The target is DNA-directed RNA polymerase subunit RPC12/RpoP from Rhizobium.

Target sequence: MPEIHPFKRLRSWTLRTAQDQGQILVVRCDYCRVTYRYLPVDLLELCGDLTLDKVLDRFRCNRCGKKHYLNLKLHFPHGSEYGSLPVRRLKEVRTVAVPIWSEDVLR

Starting minibinder: HKKIKFFKKFLKLLKKNIRINKNAYRDAINEGESDEEIFKYKYKIKYHKEIFKETKRHLKLAKGSNKKKEYKKAKKLYKYSLKLLRN

This is the structural model for those sequences.
């Protein structure tokens, strides 16, 4: 049986490591042929310090909703990219109340 | 015939996935991506083609005897094809 691609560095890197190394996260959907870029600081706020393979598991493509065609790589921005490279930014994290009920008797 | 429908659907999915990875391979070359990224797509194309050939063989065998056994083998290939799409 064929093995999955042997380059598994996503498991050895964390969001913290990516931030410390000045990297940004580049997520491409091979099905839709679209690319989204994220900053480690935003993803740290959203989901905490995870290995990059676990971070990828939290994504779905915004166009098709699929997970199967998503690929993650790291990119070190060049000076010329500052001010021009599009990135998605985290504006807000909303929380919702989830009620938990139990059965009891009238007292 | 649920089993025949599975084989037909899986073969169609495999052809689609080969096309998707060929497009991604071309995009990676045209965009000057690293050798690692180009190799990743080359690898995915190769193994999806092999899975396609294996699945066709299991379909032929499933039309004879051992239908359940060949269907089980094809389902294993399906699981591997899904893992192969991600990095």
């Amino acid at each position: 049986m064929p093995e999955i691609h042997p380059f598994k560095r996503l498991r050895s890197w964390t969001l913290r490591t990516a931030q410390d190394q000045g990297q940004i996260l580049v997520v491409r959907c091979d099905y839709c042929r679209v690319t989204y870029r994220y900053l480690p600081v935003d993803l740290l706020e959203l989901c905490g310090d995870l290995t990059l393979d676990k971070v990828l598991d939290r994504f779905r493509c915004n166009r098709c909703g699929k997970k199967h065609y998503l690929n993650l790589k790291l990119h070190f921005p060049h000076g010329s990219e500052y001010g021009s490279l599009p990135v998605r930014r985290l504006k807000e994290v909303r929380t919702v109340a989830v009620p938990i009920w139990s059965e009891d008797v009238l007292r | 015939h649920k089993k025949i429908k599975f084989f037909k659907k899986f073969l169609k999915l495999l052809k689609k996935n080969i096309r998707i990875n060929k497009n991604a391979y071309r995009d990676a070359i045209n965009e000057g991506e690293s050798d690692e990224e180009i190799f990743k797509y080359k690898y995915k194309i190769k193994y999806h083609k092999e899975i396609f050939k294996e699945t066709k063989r299991h379909l032929k065998l499933a039309k004879g005897s051992n239908k359940k056994k060949e269907y089980k083998k094809a389902k294993k290939l399906y699981k591997y094809s899904l893992k192969l799409l991600r990095n």

All structures and binding outcomes here are computed predictions, and none comes from an experiment.

## Trial 1: Positions 16 and 39

Problem: What does Lys16→Arg + Phe39→Trp do to the starting binder?

Solution: Predicted binding is about the same, so the starting design stays. In helix 1, Arg16 trades packing on target Tyr31 for a hydrogen bond to Tyr69. In helix 2, the larger ring moves from target His5 and Phe7 to Ile4 and Pro6, apparently an even exchange overall.

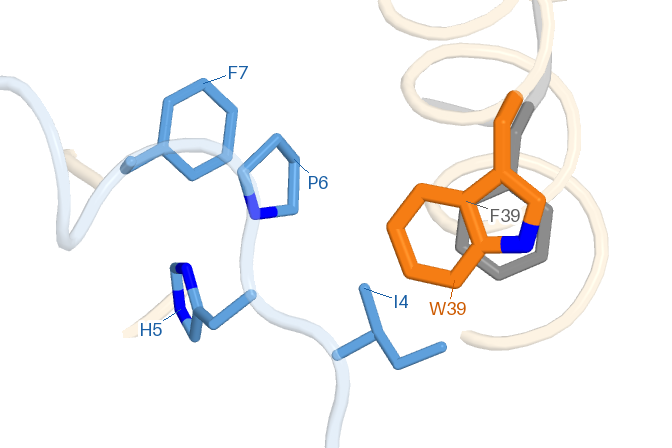
Phe39→Trp, with the old side chain gray, the new one orange, and target Ile4, His5, Pro6 and Phe7 blue. These views use one predicted model apiece and draw its polar contacts as dashes; the text goes by what most predictions agree on, which may be fewer bonds.

## Trial 2: Positions 36 and 44

Problem: How does Glu36→Gln + Lys44→Leu fare in helix 2?

Solution: The variant is predicted to bind far worse and cannot be placed reliably. Glu36 had paired with target Arg9 and touched Phe7, while Lys44 hydrogen-bonded to target Asn71. Leucine cannot make that bond, which may matter, but neither substitution is tested alone.

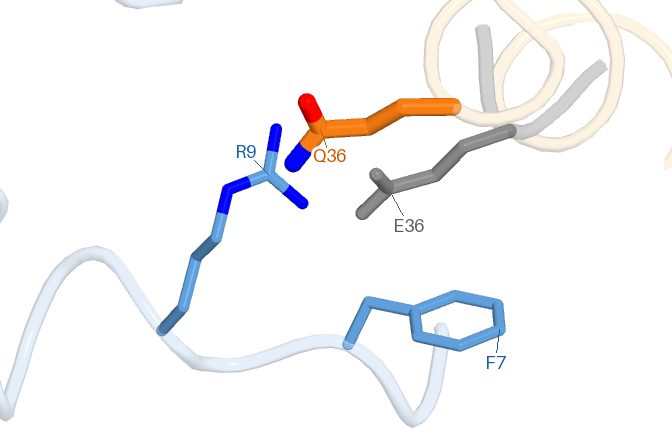
Glu36→Gln overlaid on the earlier pose, beside target Phe7 and Arg9.

## Trial 3: Positions 24 and 37

Problem: What follows from Ala24→His + Glu37→Trp?

Solution: Predicted binding is much weaker, and the pose is uncertain. Ala24 sat against target Asp30, and Glu37 against target Lys73. One or both rings may be too bulky for those spaces.

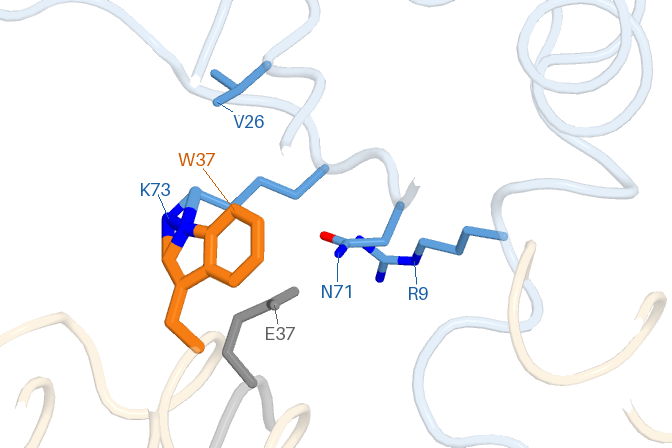
Glu37→Trp with target Arg9, Val26, Asn71 and Lys73.

## Trial 4: Positions 33 and 37

Problem: Does Glu33→Asp + Glu37→Met change anything?

Solution: The design is predicted to bind about as well, and the pair is not kept. Asp33, in a binder loop, preserves the salt bridge to target Lys73, and Met37 packs on that lysine as glutamate did. A shorter acid and an uncharged chain seem able to do the same jobs.

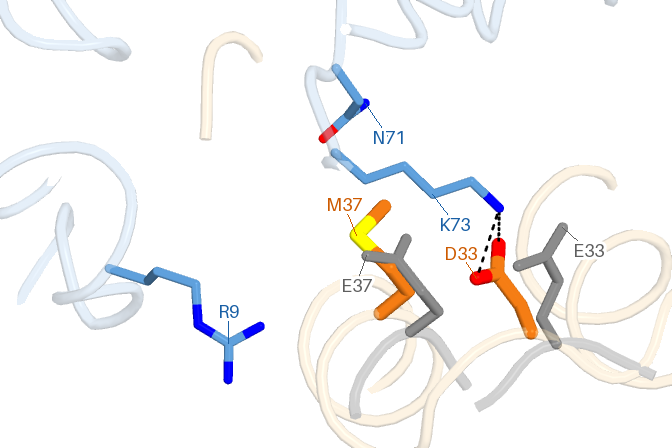
Glu33→Asp + Glu37→Met near target Arg9, Asn71 and Lys73.

## Trial 5: Positions 37 and 87

Problem: What about Glu37→Ala + Asn87→Phe?

Solution: Predicted binding holds level, so the starting design remains. Ala37 lets go of target Lys73, and the binder's last residue leaves target Asn71 and Leu72 for Ile4. New packing on target Met1 may offset the losses.

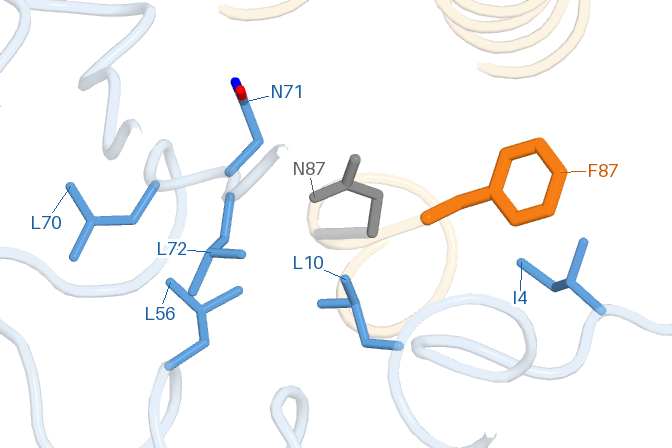
Asn87→Phe among target Ile4, Leu10, Leu56, Leu70, Asn71 and Leu72.

## Trial 6: Positions 39 and 47

Problem: How does helix 2 respond to Phe39→Ser + Tyr47→Asn?

Solution: This version is predicted to bind far more weakly, with no dependable pose. Phe39 had covered target His5 and Phe7, and Tyr47 lay on target Pro2. Small polar side chains probably cannot replace that combined packing along the target's N-terminal stretch.

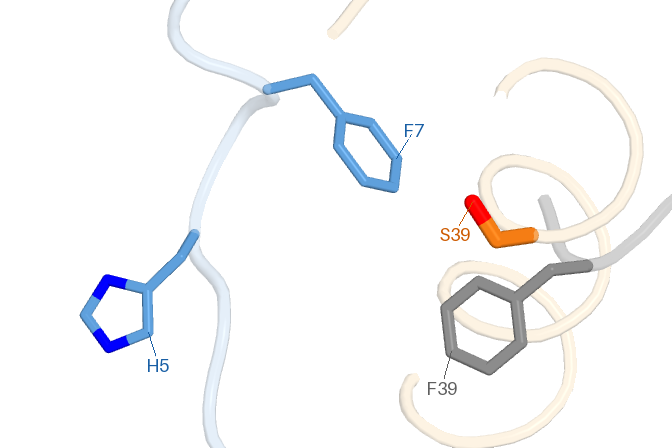
Phe39→Ser beside target His5 and Phe7.

## Trial 7: Positions 47 and 82

Problem: What is the effect of Tyr47→Lys + Leu82→Lys?

Solution: Much worse binding is predicted, and the binder's placement is unclear. Tyr47 had packed on target Pro2, and Leu82, in helix 3, on target His68. Adding positive charges to an already lysine-rich binder may suit these packing sites poorly.

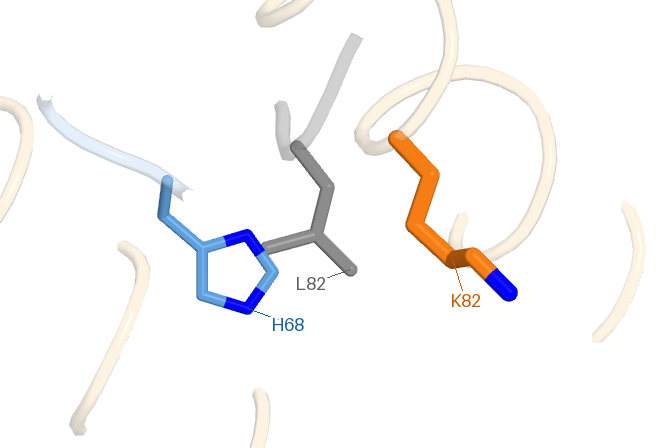
Leu82→Lys next to target His68.

## Trial 8: Positions 13 and 77

Problem: Where does Leu13→Arg + Leu77→Trp lead?

Solution: The variant is predicted to bind more tightly and becomes the best design so far. Position 13 goes from grazing target Tyr69 to grazing His68, and position 77 loses its packing on target Met1. The pose shifts, letting binder Glu37 hydrogen-bond to target Asn71 and binder Phe39 reach target Pro6. The new side chains' own contacts do not explain the gain.

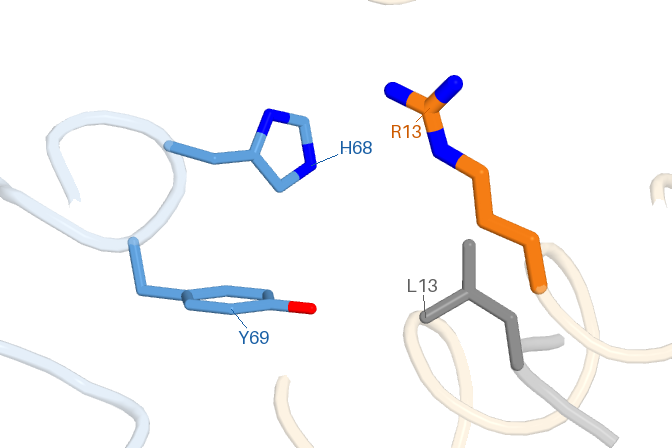
Leu13→Arg with target His68 and Tyr69.

## Trial 9: Positions 21 and 87

Problem: What happens with Asn21→Leu + Asn87→Gln?

Solution: Better binding is predicted, and both substitutions carry forward. Leu21 brushes target Asp30, where asparagine made no lasting contact. In the shifted pose Asn87 only skimmed target Phe7 and Arg11, whereas the longer Gln87 rests against Phe7. Binder Tyr47, Tyr80 and Leu85 also gain packing, so the benefit may be spread out.

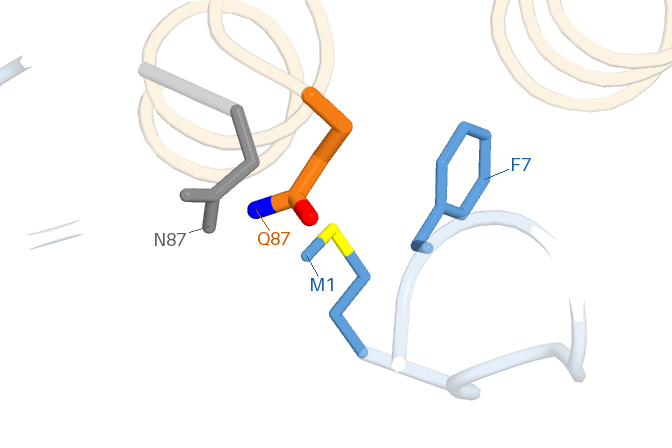
Asn87→Gln near target Met1 and Phe7, with the old binder overlaid on the new pose.

## Trial 10: Positions 20 and 36

Problem: How does Ile20→Val + Glu36→Ala compare with the best design so far?

Solution: It is predicted to bind similarly and is not adopted. Valine keeps isoleucine's contacts with target Asp30, Tyr31 and Tyr69. Ala36 gives up the salt bridge to target Arg9, suggesting that this pairing is dispensable here.

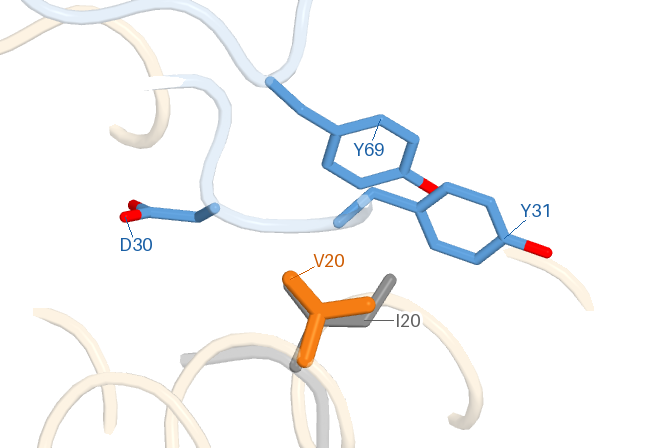
Ile20→Val against target Asp30, Tyr31 and Tyr69.

## Trial 11: Positions 24 and 40

Problem: What comes of Ala24→Tyr + Lys40→Val?

Solution: Predicted binding falls sharply, leaving no trustworthy pose. Lys40 had laid its long chain on target Pro6 and Phe7, which valine may not reach. Tyrosine may also crowd target Asp30 where alanine fitted. Both rings tried at position 24 accompany large losses, though neither comes alone.

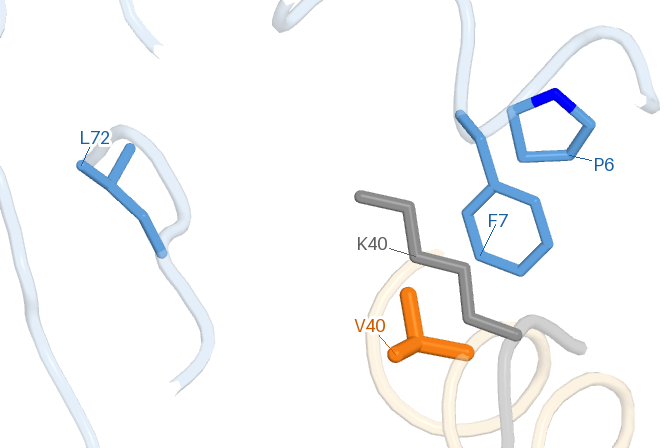
Lys40→Val overlaid on the earlier pose, with target Pro6, Phe7 and Leu72.

## Trial 12: Positions 17 and 47

Problem: Does Asn17→Asp + Tyr47→Thr make a difference?

Solution: Predicted binding hardly moves, and neither is kept. Asp17 retains the hydrogen bond to target Tyr69 and adds one to His68, while Thr47 loses target Pro2. The effects may cancel, or both may be small.

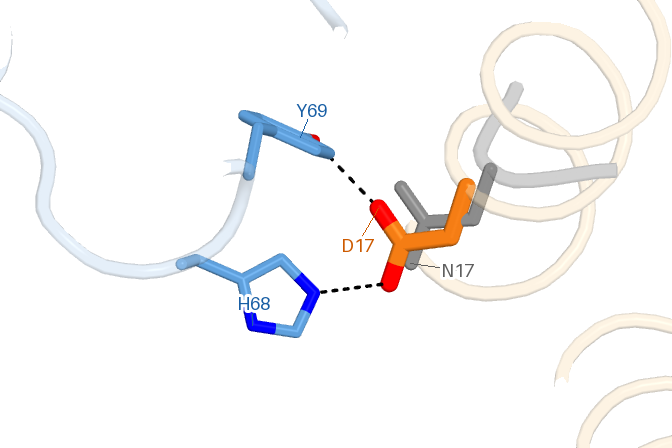
Asn17→Asp beside target His68 and Tyr69.

## Trial 13: Positions 67 and 70

Problem: What does Lys67→Ala + Glu70→Tyr do in the binder's helix 3?

Solution: The result is predicted to bind better, making it the best design so far. Neither position holds a contact with the target, before or after. Elsewhere, binder Trp77 replaces Tyr80 on target Met1, and binder Asn17 gains packing on target Tyr69. The effect may be indirect, perhaps through alanine's preference for helices, but the contacts do not settle it.

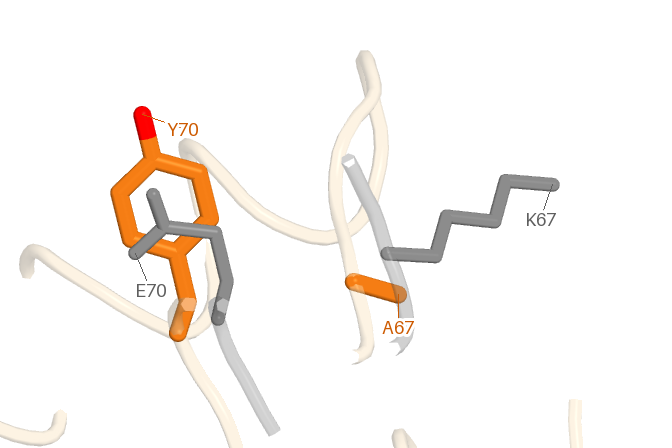
Lys67→Ala + Glu70→Tyr, with the old binder overlaid on the new pose and no target residue close enough to draw.

## Trial 14: Positions 5 and 13

Problem: How does Lys5→Leu + Arg13→Leu play out in helix 1?

Solution: The variant is predicted to bind equally well, or nearly so, and is set aside. Position 5 stays off the target, and the restored Leu13 only grazes target Tyr69. Arg13, which had no stable contact, appears unnecessary at this stage.

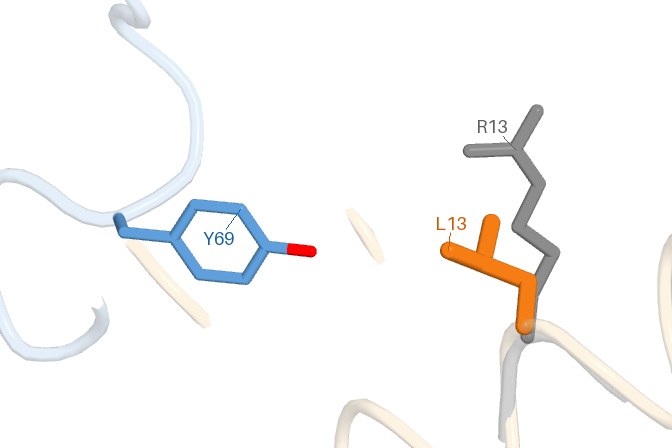
Arg13→Leu near target Tyr69.

## Trial 15: Positions 27 and 85

Problem: What results from Asp27→Glu + Leu85→Phe?

Solution: This design is predicted to bind more weakly. Asp27 bridged target Arg28 and Arg33, but the longer glutamate holds only Arg28. Phe85 keeps leucine's contact with target Tyr69 and adds Asp30. The lost salt bridge could be responsible, as could a greasy ring against a charged group.

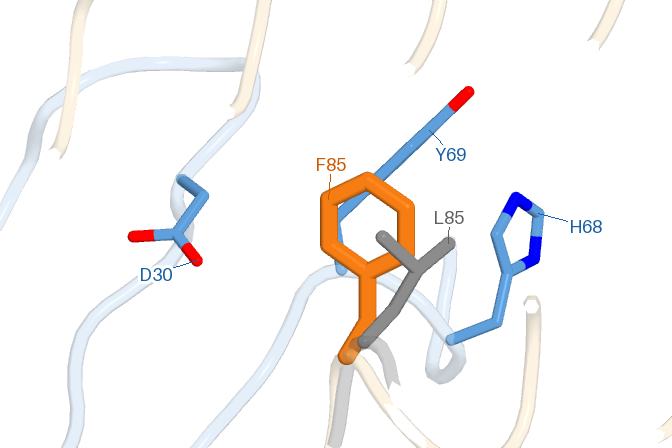
Leu85→Phe with target Asp30, His68 and Tyr69.

## Trial 16: Positions 5 and 74

Problem: What about Lys5→Leu + Ala74→Val?

Solution: Predicted binding is essentially unchanged, and the best design so far stands. Neither site, in helices 1 and 3, engages the target before or after, so the extra hydrophobic surface presumably has nothing to bind.

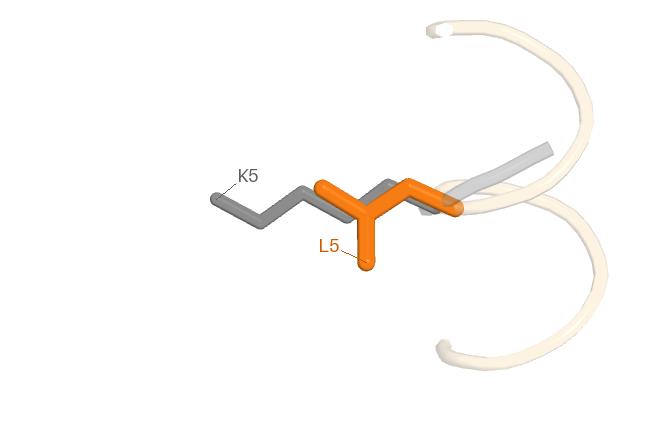
Lys5→Leu, with no target residue near enough to show.

## Trial 17: Positions 40 and 86

Problem: How does the binder take Lys40→Glu + Arg86→Asp?

Solution: It is predicted to bind far worse, in a shifted pose. Arg86, in helix 3, had packed on target Leu56 and Lys67, paired with Asp57 and hydrogen-bonded to the Lys67 backbone. Asp86 keeps none of this and may be repelled by target Asp57. Glu40 moves from target Phe7 to Pro6 and pairs with Arg9, which does not rescue the variant.

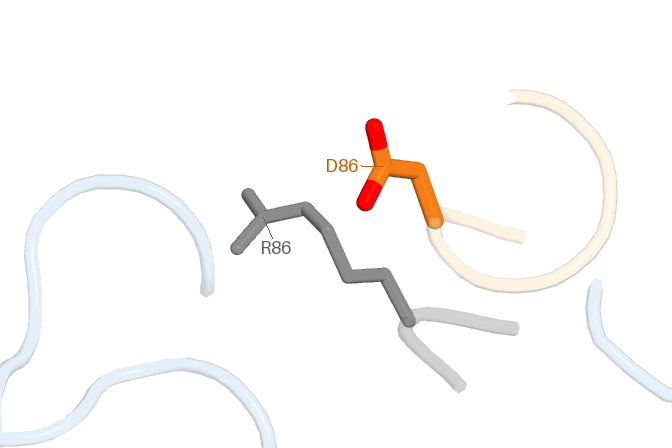
Arg86→Asp, with the old binder overlaid on the new pose and no target residue within drawing range.

## Trial 18: Positions 20 and 86

Problem: What does Ile20→Val + Arg86→Tyr bring?

Solution: Much weaker binding is predicted. Val20 again preserves the packing on target Asp30, Tyr31 and Tyr69. Tyr86 keeps the backbone bond to target Lys67 and packs on Lys67 and His68, but loses Leu56 and the Asp57 salt bridge. Since valine is tolerated in trial 10, losing arginine is the likelier cause.

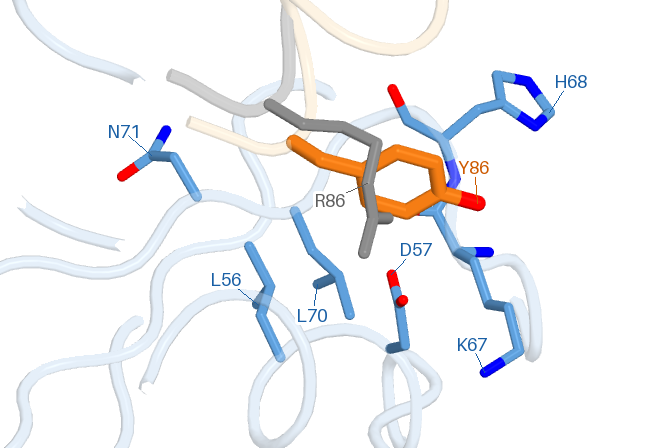
Arg86→Tyr among target Leu56, Asp57, Lys67, His68, Leu70 and Asn71.

## The final design

The best design overall comes from trial 13 and is predicted to bind far more tightly than the start, with a confidently modelled interface. It carries Leu13→Arg + Asn21→Leu + Lys67→Ala + Glu70→Tyr + Leu77→Trp + Asn87→Gln.

Final sequence: HKKIKFFKKFLKRLKKNIRILKNAYRDAINEGESDEEIFKYKYKIKYHKEIFKETKRHLKLAKGSNAKKYYKKAKKWYKYSLKLLRQ

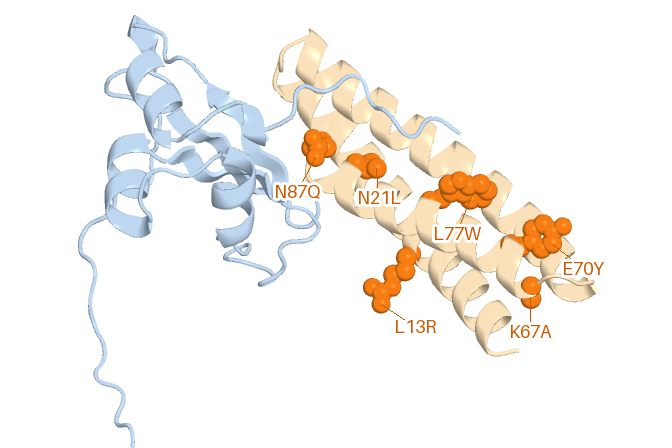
The final complex, with the target pale blue, the binder pale orange and the substituted side chains as orange spheres.

## What this target wants

The predictions favor two charged anchors on the binder: arginine at 86, which meets target Asp57, Leu56 and Lys67, and aspartate at 27, which bridges target Arg28 and Arg33. Around target Asp30, Tyr31 and Tyr69, they favor a branched hydrophobic residue at binder position 20, a small one at 24, a hydrogen-bonding one at 17 and leucine at 85. Binder Tyr41 also hydrogen-bonds to target Asp30, though it is never varied.

The target's N-terminal stretch appears to suit rings and long side chains. Binder Phe39, Lys40, Tyr43, Lys44, Leu84 and Gln87 gather around target Phe7, while binder Tyr47 and Trp77 cover target Pro2 and Met1. Binder positions 36 and 37 can each accept alanine, and positions outside the interface are worth exploring too.

Because the substitutions come in pairs, the warnings are inferences. The predictions argue against replacing binder Arg86, putting a ring at 24 or lengthening Asp27, and against shortening the side chains at 39, 40 and 44.